# Nanobody variants against a DUF190 domain-containing protein

Target, a DUF190 domain-containing protein: MLKESTGTLLRIFIGESDKYEGKNLYRYLTNYLRENEYAGITVLRGITGYGKASIIHSSDLLELSSDLPIVIEITDTEANIEKLKQVFDETGMIGSALITEEKVKIIKYGN

Starting nanobody, numbered sequentially along the chain: DVQLVESGGGLVNPGGSLRLSCAASGRTFPPLAYGWFRQAPGKEREFVVAILGRRIIKDAVSLEGRFTISRDNAKNTVYLQINSLRPEDTAVYYCASTNNIRNLLMRREEDYDYWGQGTLVTVSS

This is the structural model for those sequences.
């Protein structure tokens, strides 16, 4: 039976070398999300990109593998995403990283 | 597998200061929250101060200004600086931690998953 609901897709844009609490940020964040039982996530590594400072992050540079763009995608209920944004705001975990969100239809197949 | 060990307690004169330490082990990633609680003789354990990420959480009515929490993630240690000690500060002080953020107030015992065994602070009368 097909089951549909509304949820939120959150994307978090950080650098591969970003840190929080002395640890690599994307690894700290993925551990936090798992421990707090957020629905599954996907970590995407960008081949190239730049942010507001116009610093190019690319695998074509001499220090390539150490500072690529990272996008973390989370799809969860709107309530869970709002809670996560509050944790980010209160803790400063992701600093000034760009985040985007979209409303999505969630479709689950099975029993 | 998370362990918290408090130290730095002892006997101190009124008006003195102490720094309590809480050494943490058992986690690769430091927990998002630490808290300090205390239990005076014959009383229930009460919240003192906490840190959630970089935000310090106080109970301003009873403990304003005399208690300062800080953390040193390189040493996996959290500290409680207690200034201007009074006889009513006599208590066993407990360190607590959690990475499960159930609410953002973090003032209740049930908000914390891991606890130390406590360190006694005695302020002479």

All structures and binding outcomes here are computer predictions, not measurements.

## CDR2 and its partners in CDR1 and CDR3

The first variant combines Leu52Phe in CDR2 with Ile101Pro in CDR3. Binder Leu52 rests against target Thr91, while Ile101 contacts target Tyr32 and Val87 and hydrogen-bonds through its backbone to Asn36 and Lys83. Here the pair is predicted to lower binding sharply. No reliable pose emerges. Proline lacks a backbone NH and may disrupt that bonding, though either mutation could be responsible.

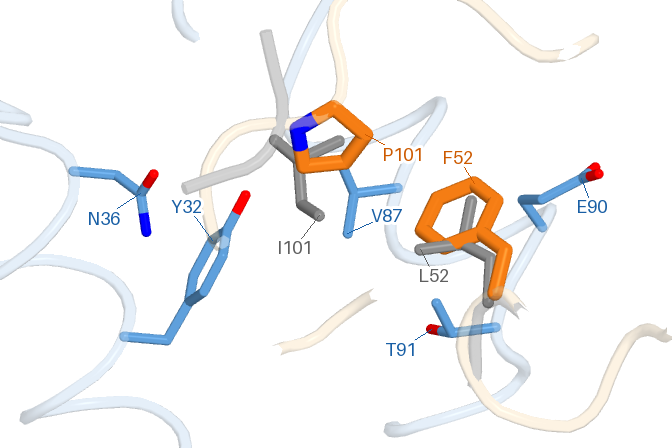
Ile101Pro and Leu52Phe near target Tyr32, Asn36, Val87, Glu90 and Thr91, with old side chains gray, new ones orange and target residues blue. These views use one predicted model apiece and draw its polar contacts as dashes; the text counts only contacts that most of the models share.

Arg55Pro replaces a CDR2 arginine that lies against target Glu90 and forms a salt bridge with it. Per the model, this mutation probably impairs recognition severely. The binder's placement becomes uncertain, plausibly because proline both removes the charge pairing and constrains the loop.

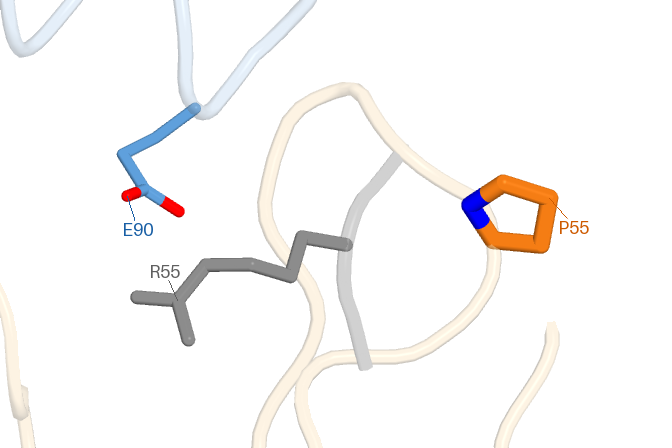
Arg55Pro, overlaid on the earlier pose, beside target Glu90.

Next come Pro30Arg and Arg54Lys. In CDR1, Pro30 contacts target Lys23 and Tyr28, with a backbone hydrogen bond to the latter; Arg54 only grazes target Tyr20, Thr91 and Gly92. The model suggests that the pair leaves affinity far lower than before. There is no dependable pose to inspect, but a positive charge beside target Lys23 may be unfavorable.

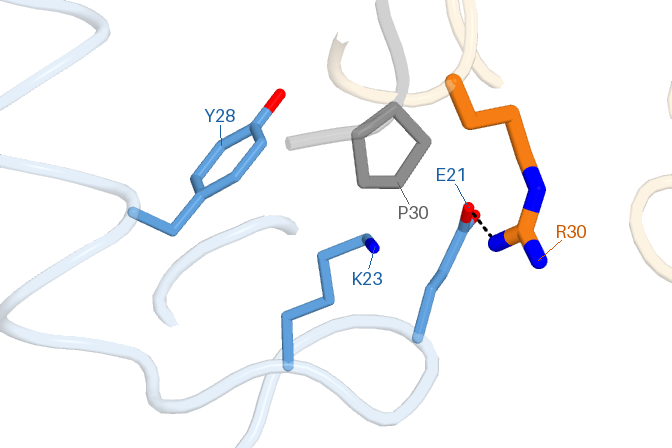
Pro30Arg near target Glu21, Lys23 and Tyr28.

Pro30Ile, Leu52Arg and Met106Ala alter the contacts with target Lys23, Tyr28 and Thr91, along with a CDR3 methionine that has no lasting partner. Here predicted binding drops steeply. The complex is poorly defined. Arginine may fit badly where leucine met Thr91, but its effect is not isolated.

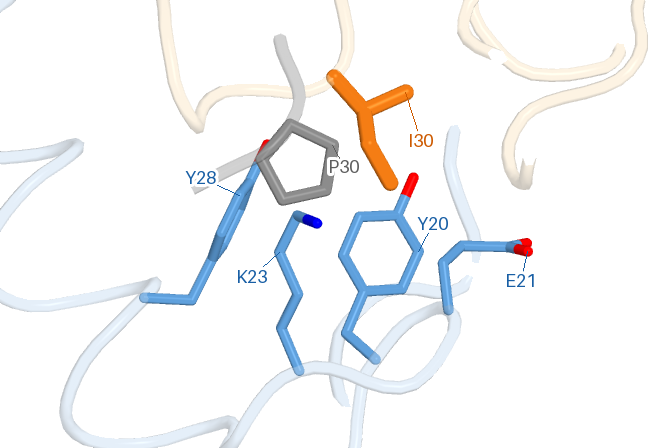
Pro30Ile near target Tyr20, Glu21, Lys23 and Tyr28.

Leu52Arg, Gly53Leu and Arg55Ser all fall in CDR2, where Leu52 meets target Thr91, Gly53 brushes Tyr20 and Thr91, and Arg55 pairs with Glu90. Per the model, recognition probably suffers greatly. No trustworthy pose results. Serine cannot keep the salt bridge, and the larger side chains may crowd the loop.

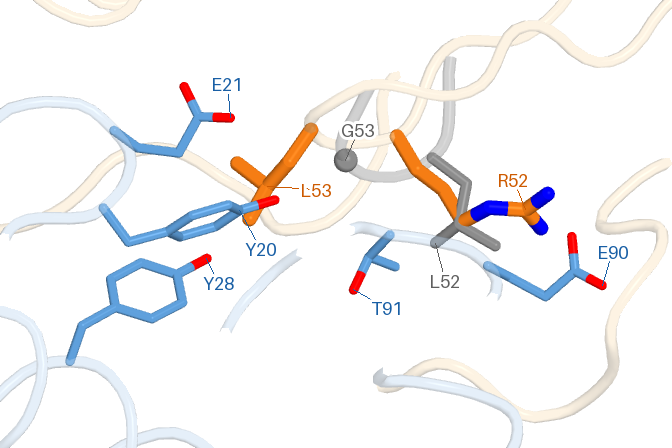
Leu52Arg and Gly53Leu, overlaid on the earlier pose, near target Tyr20, Glu21, Tyr28, Glu90 and Thr91.

## CDR3 and the target helices

Pro30Phe and Ile101Ser replace the proline beside target Lys23 and Tyr28 and the isoleucine against target Tyr32 and Val87. The model suggests that affinity ends up much lower. The pose is unresolved. Serine offers little nonpolar surface to those helical residues, a possible cause that this variant cannot separate from the CDR1 change.

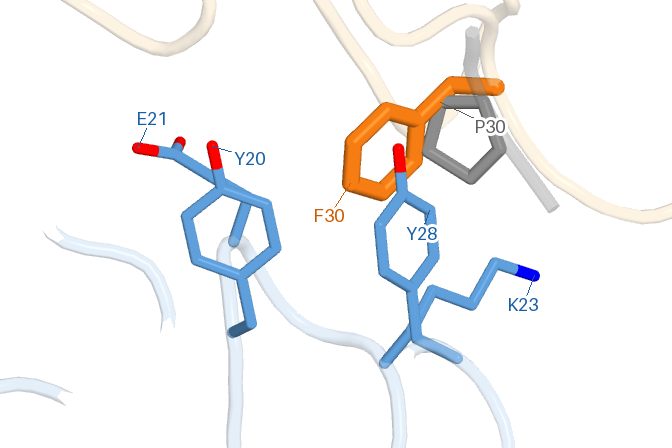
Pro30Phe near target Tyr20, Glu21, Lys23 and Tyr28.

Leu52Phe returns with Leu104Asn, changing the leucine at target Thr91 and a CDR3 leucine lying along target Gln86, Val87 and Glu90. Here binding is predicted to fall markedly. The binder finds no clear position; a shorter, polar asparagine may cover this helix poorly, or phenylalanine may be too bulky.

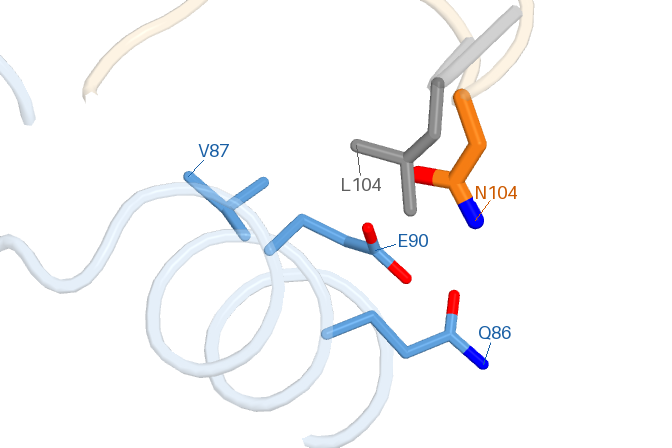
Leu104Asn, overlaid on the earlier pose, near target Gln86, Val87 and Glu90.

Leu105Asp changes a CDR3 residue with no persistent target contact. Per the model, it probably impairs recognition. The pose becomes unreliable, a result the contacts do not explain.

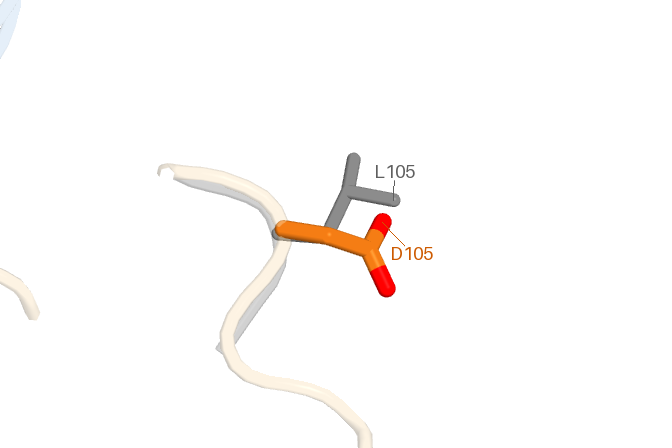
Leu105Asp, with no target residue close enough to draw.

Gly53Ile, Asn100Thr and Leu104Ile follow. Gly53 skims target Tyr20 and Thr91, Asn100 skims Glu35 and Asn36, and Leu104 lies along Gln86, Val87 and Glu90. The model suggests that these mutations leave affinity far lower. No firm pose remains. All introduce branching next to the backbone, which may strain the loops.

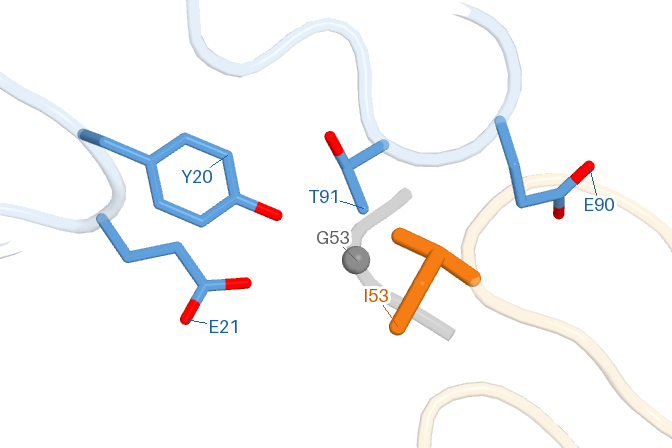
Gly53Ile near target Tyr20, Glu21, Glu90 and Thr91.

## CDR1, CDR3 and the surface from Tyr20 to Glu37

Thr28Gln and Asn100Lys change a CDR1 residue whose backbone hydrogen-bonds to target Lys23 and the asparagine at the edge of target Glu35 and Asn36. Here the pair is predicted to raise binding, and it becomes the best design so far. Gln28 keeps the backbone bond and Lys100 remains peripheral, so the contacts offer no clear reason. Attraction between lysine and nearby target glutamates is one possibility.

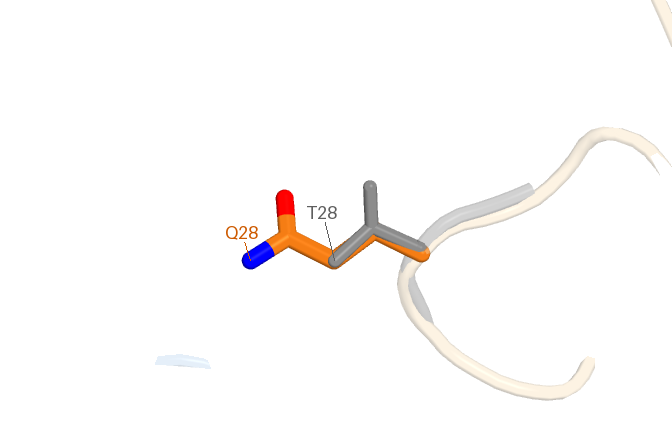
Thr28Gln, with no target residue close enough to draw.

On this background come Pro30Phe, Asn99His and Lys100Arg. Pro30 meets target Lys23 and Tyr28; Asn99 hydrogen-bonds to Glu35 and, through its backbone, to Asn36; Lys100 makes only glancing contact. Per the model, the combination probably enhances recognition, and it is carried forward. Phe30 retains proline's contacts and extends to target Tyr20 and Glu21, while Arg100 forms a salt bridge with target Glu37. His99 still touches Glu35 and bonds to Asn36, but its hydrogen bond to Glu35 is gone, as is binder Gln28's to Lys23. Broader packing and the new charge pair may outweigh these losses. The earlier decline with Pro30Phe may therefore have come from Ile101Ser, although the backgrounds differ.

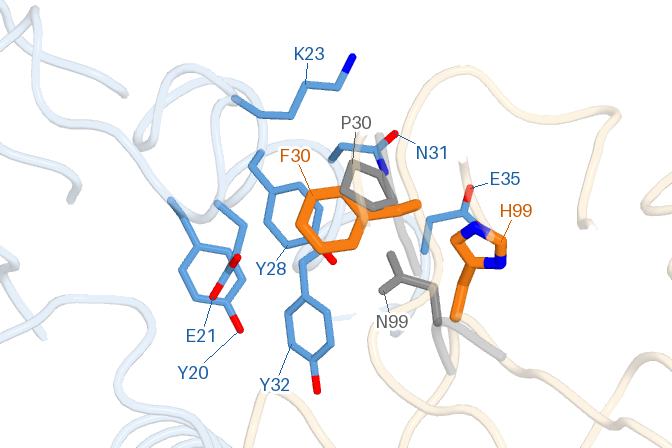
Pro30Phe and Asn99His near target Tyr20, Glu21, Lys23, Tyr28, Asn31, Tyr32 and Glu35.

## The patch around target Tyr32 and Thr91

Leu32Glu and Gly53Phe replace a CDR1 leucine nestled among target Tyr20, Tyr32, Thr91 and Met93, and the glycine bordering that patch. The model suggests that affinity falls far below that of the best design so far. Glu32 hydrogen-bonds to target Tyr28 and, of its former partners, keeps only Tyr32, while Phe53 reaches target Tyr32, Val87 and Thr91. Binder Leu52 loses Thr91, Leu104 loses Gln86, and Phe30 loses its backbone bond to Tyr28. A charge in a largely nonpolar patch, together with added bulk, probably displaces the loops.

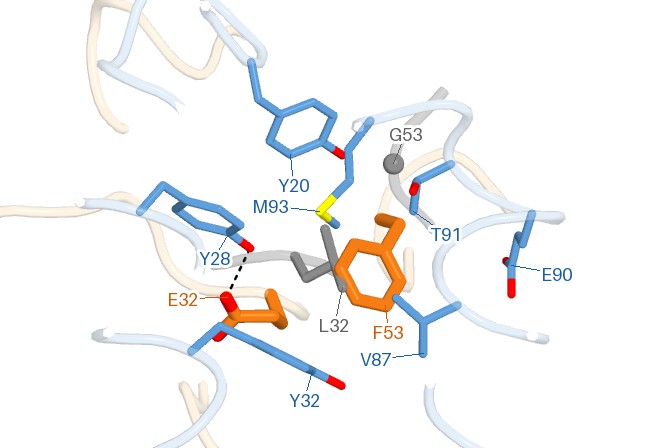
Leu32Glu and Gly53Phe near target Tyr20, Tyr28, Tyr32, Val87, Glu90, Thr91 and Met93.

Leu32Phe and Leu52Tyr substitute aromatic rings for the leucines at this same patch, both of which touch target Thr91. Here predicted binding is greatly reduced. No convincing pose forms, perhaps because the space cannot accommodate the rings.

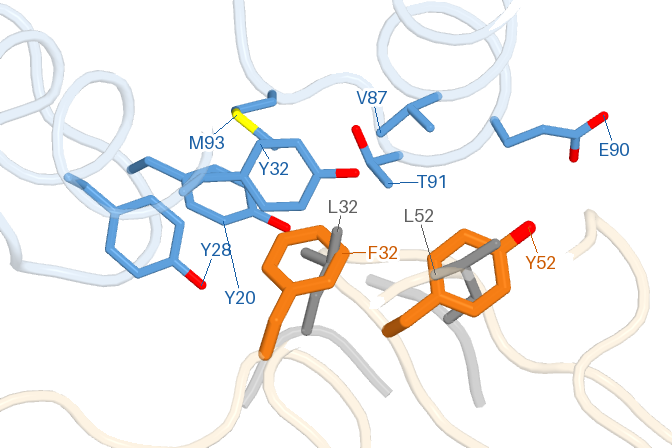
Leu32Phe and Leu52Tyr near target Tyr20, Tyr28, Tyr32, Val87, Glu90, Thr91 and Met93.

## Peripheral positions in CDR1 and CDR3

Pro31Leu replaces a CDR1 proline that just brushes target Tyr28. Per the model, it probably impairs recognition severely. Leu31 makes no stable contact, binder Phe29 separates from target Lys23 and Arg27, and Phe30 loses its backbone bond to Tyr28. The proline likely holds the loop in the shape its neighbors need.

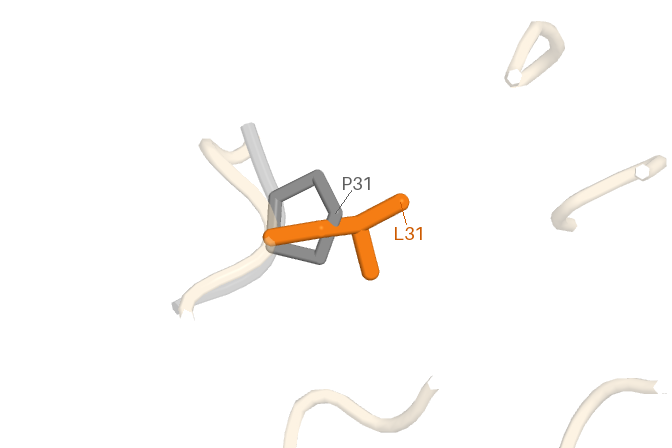
Pro31Leu, with no target residue close enough to draw.

Met106Leu changes a CDR3 residue without a consistent target partner. The model suggests that it leaves affinity higher than before, making this the best design so far. Leu106 has no consistent partner either, so any benefit is presumably indirect.

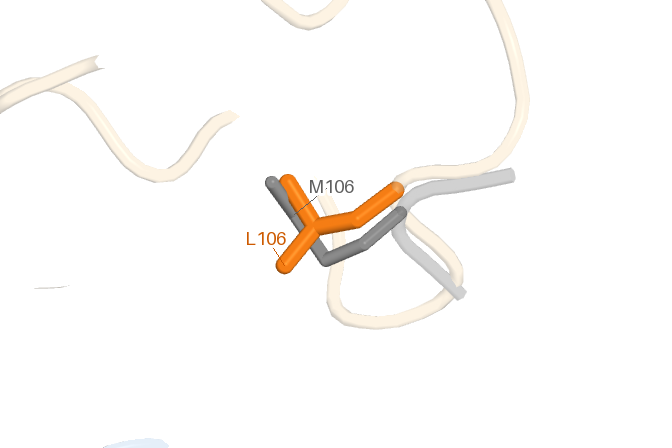
Met106Leu, with no target residue close enough to draw.

Arg100Asn and Leu105Asp replace the arginine paired with target Glu37 and a leucine with no regular contact. Here predicted binding holds about steady, and the pair is not adopted. Asn100 hydrogen-bonds to the backbone of target Glu35 and rests against Asn36, perhaps offsetting the lost salt bridge. Asp105 remains unengaged; given its earlier cost, its effect seems to depend on context.

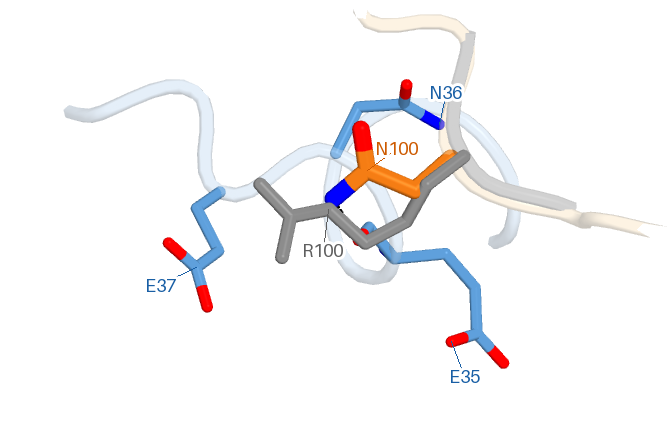
Arg100Asn near target Glu35, Asn36 and Glu37.

## The interface as a whole

The best design overall carries Thr28Gln, Pro30Phe, Asn99His, Asn100Arg and Met106Leu. It has a confidently modelled interface and is predicted to bind far better than the starting nanobody.

Final sequence: DVQLVESGGGLVNPGGSLRLSCAASGRQFFPLAYGWFRQAPGKEREFVVAILGRRIIKDAVSLEGRFTISRDNAKNTVYLQINSLRPEDTAVYYCASTHRIRNLLLRREEDYDYWGQGTLVTVSS

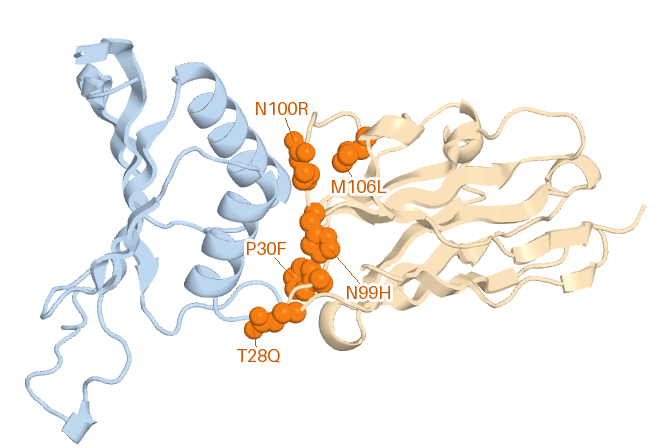
The final complex, with the target pale blue, the binder pale orange and side chains that differ from the start as orange spheres.

The predictions favor aromatic residues at binder positions 29 and 30, covering target Lys23 and Tyr28, with Pro31 behind them. They also favor medium-sized aliphatic side chains: Leu32 and Leu52 around target Thr91, Ile101 against target Tyr32, and Leu104 along target Gln86 and Glu90. Backbone hydrogen bonds run from binder Phe30 to Tyr28, and from His99 and Ile101 to Asn36.

Positive charges complement the target's glutamates. Binder Arg27 pairs with Glu35, Arg54 with Glu21, Arg55 with Glu90 and Arg100 with Glu37, although that last bridge appears replaceable. Framework Asn73 also hydrogen-bonds to target Glu21.

The clearest changes to avoid, each tested alone, are Pro31Leu and Arg55Pro. With less certainty, since they were tested only in combinations, the predictions also disfavor rings or charges at positions 32 and 52, bulky replacements for Gly53, and small polar residues at 101 and 104.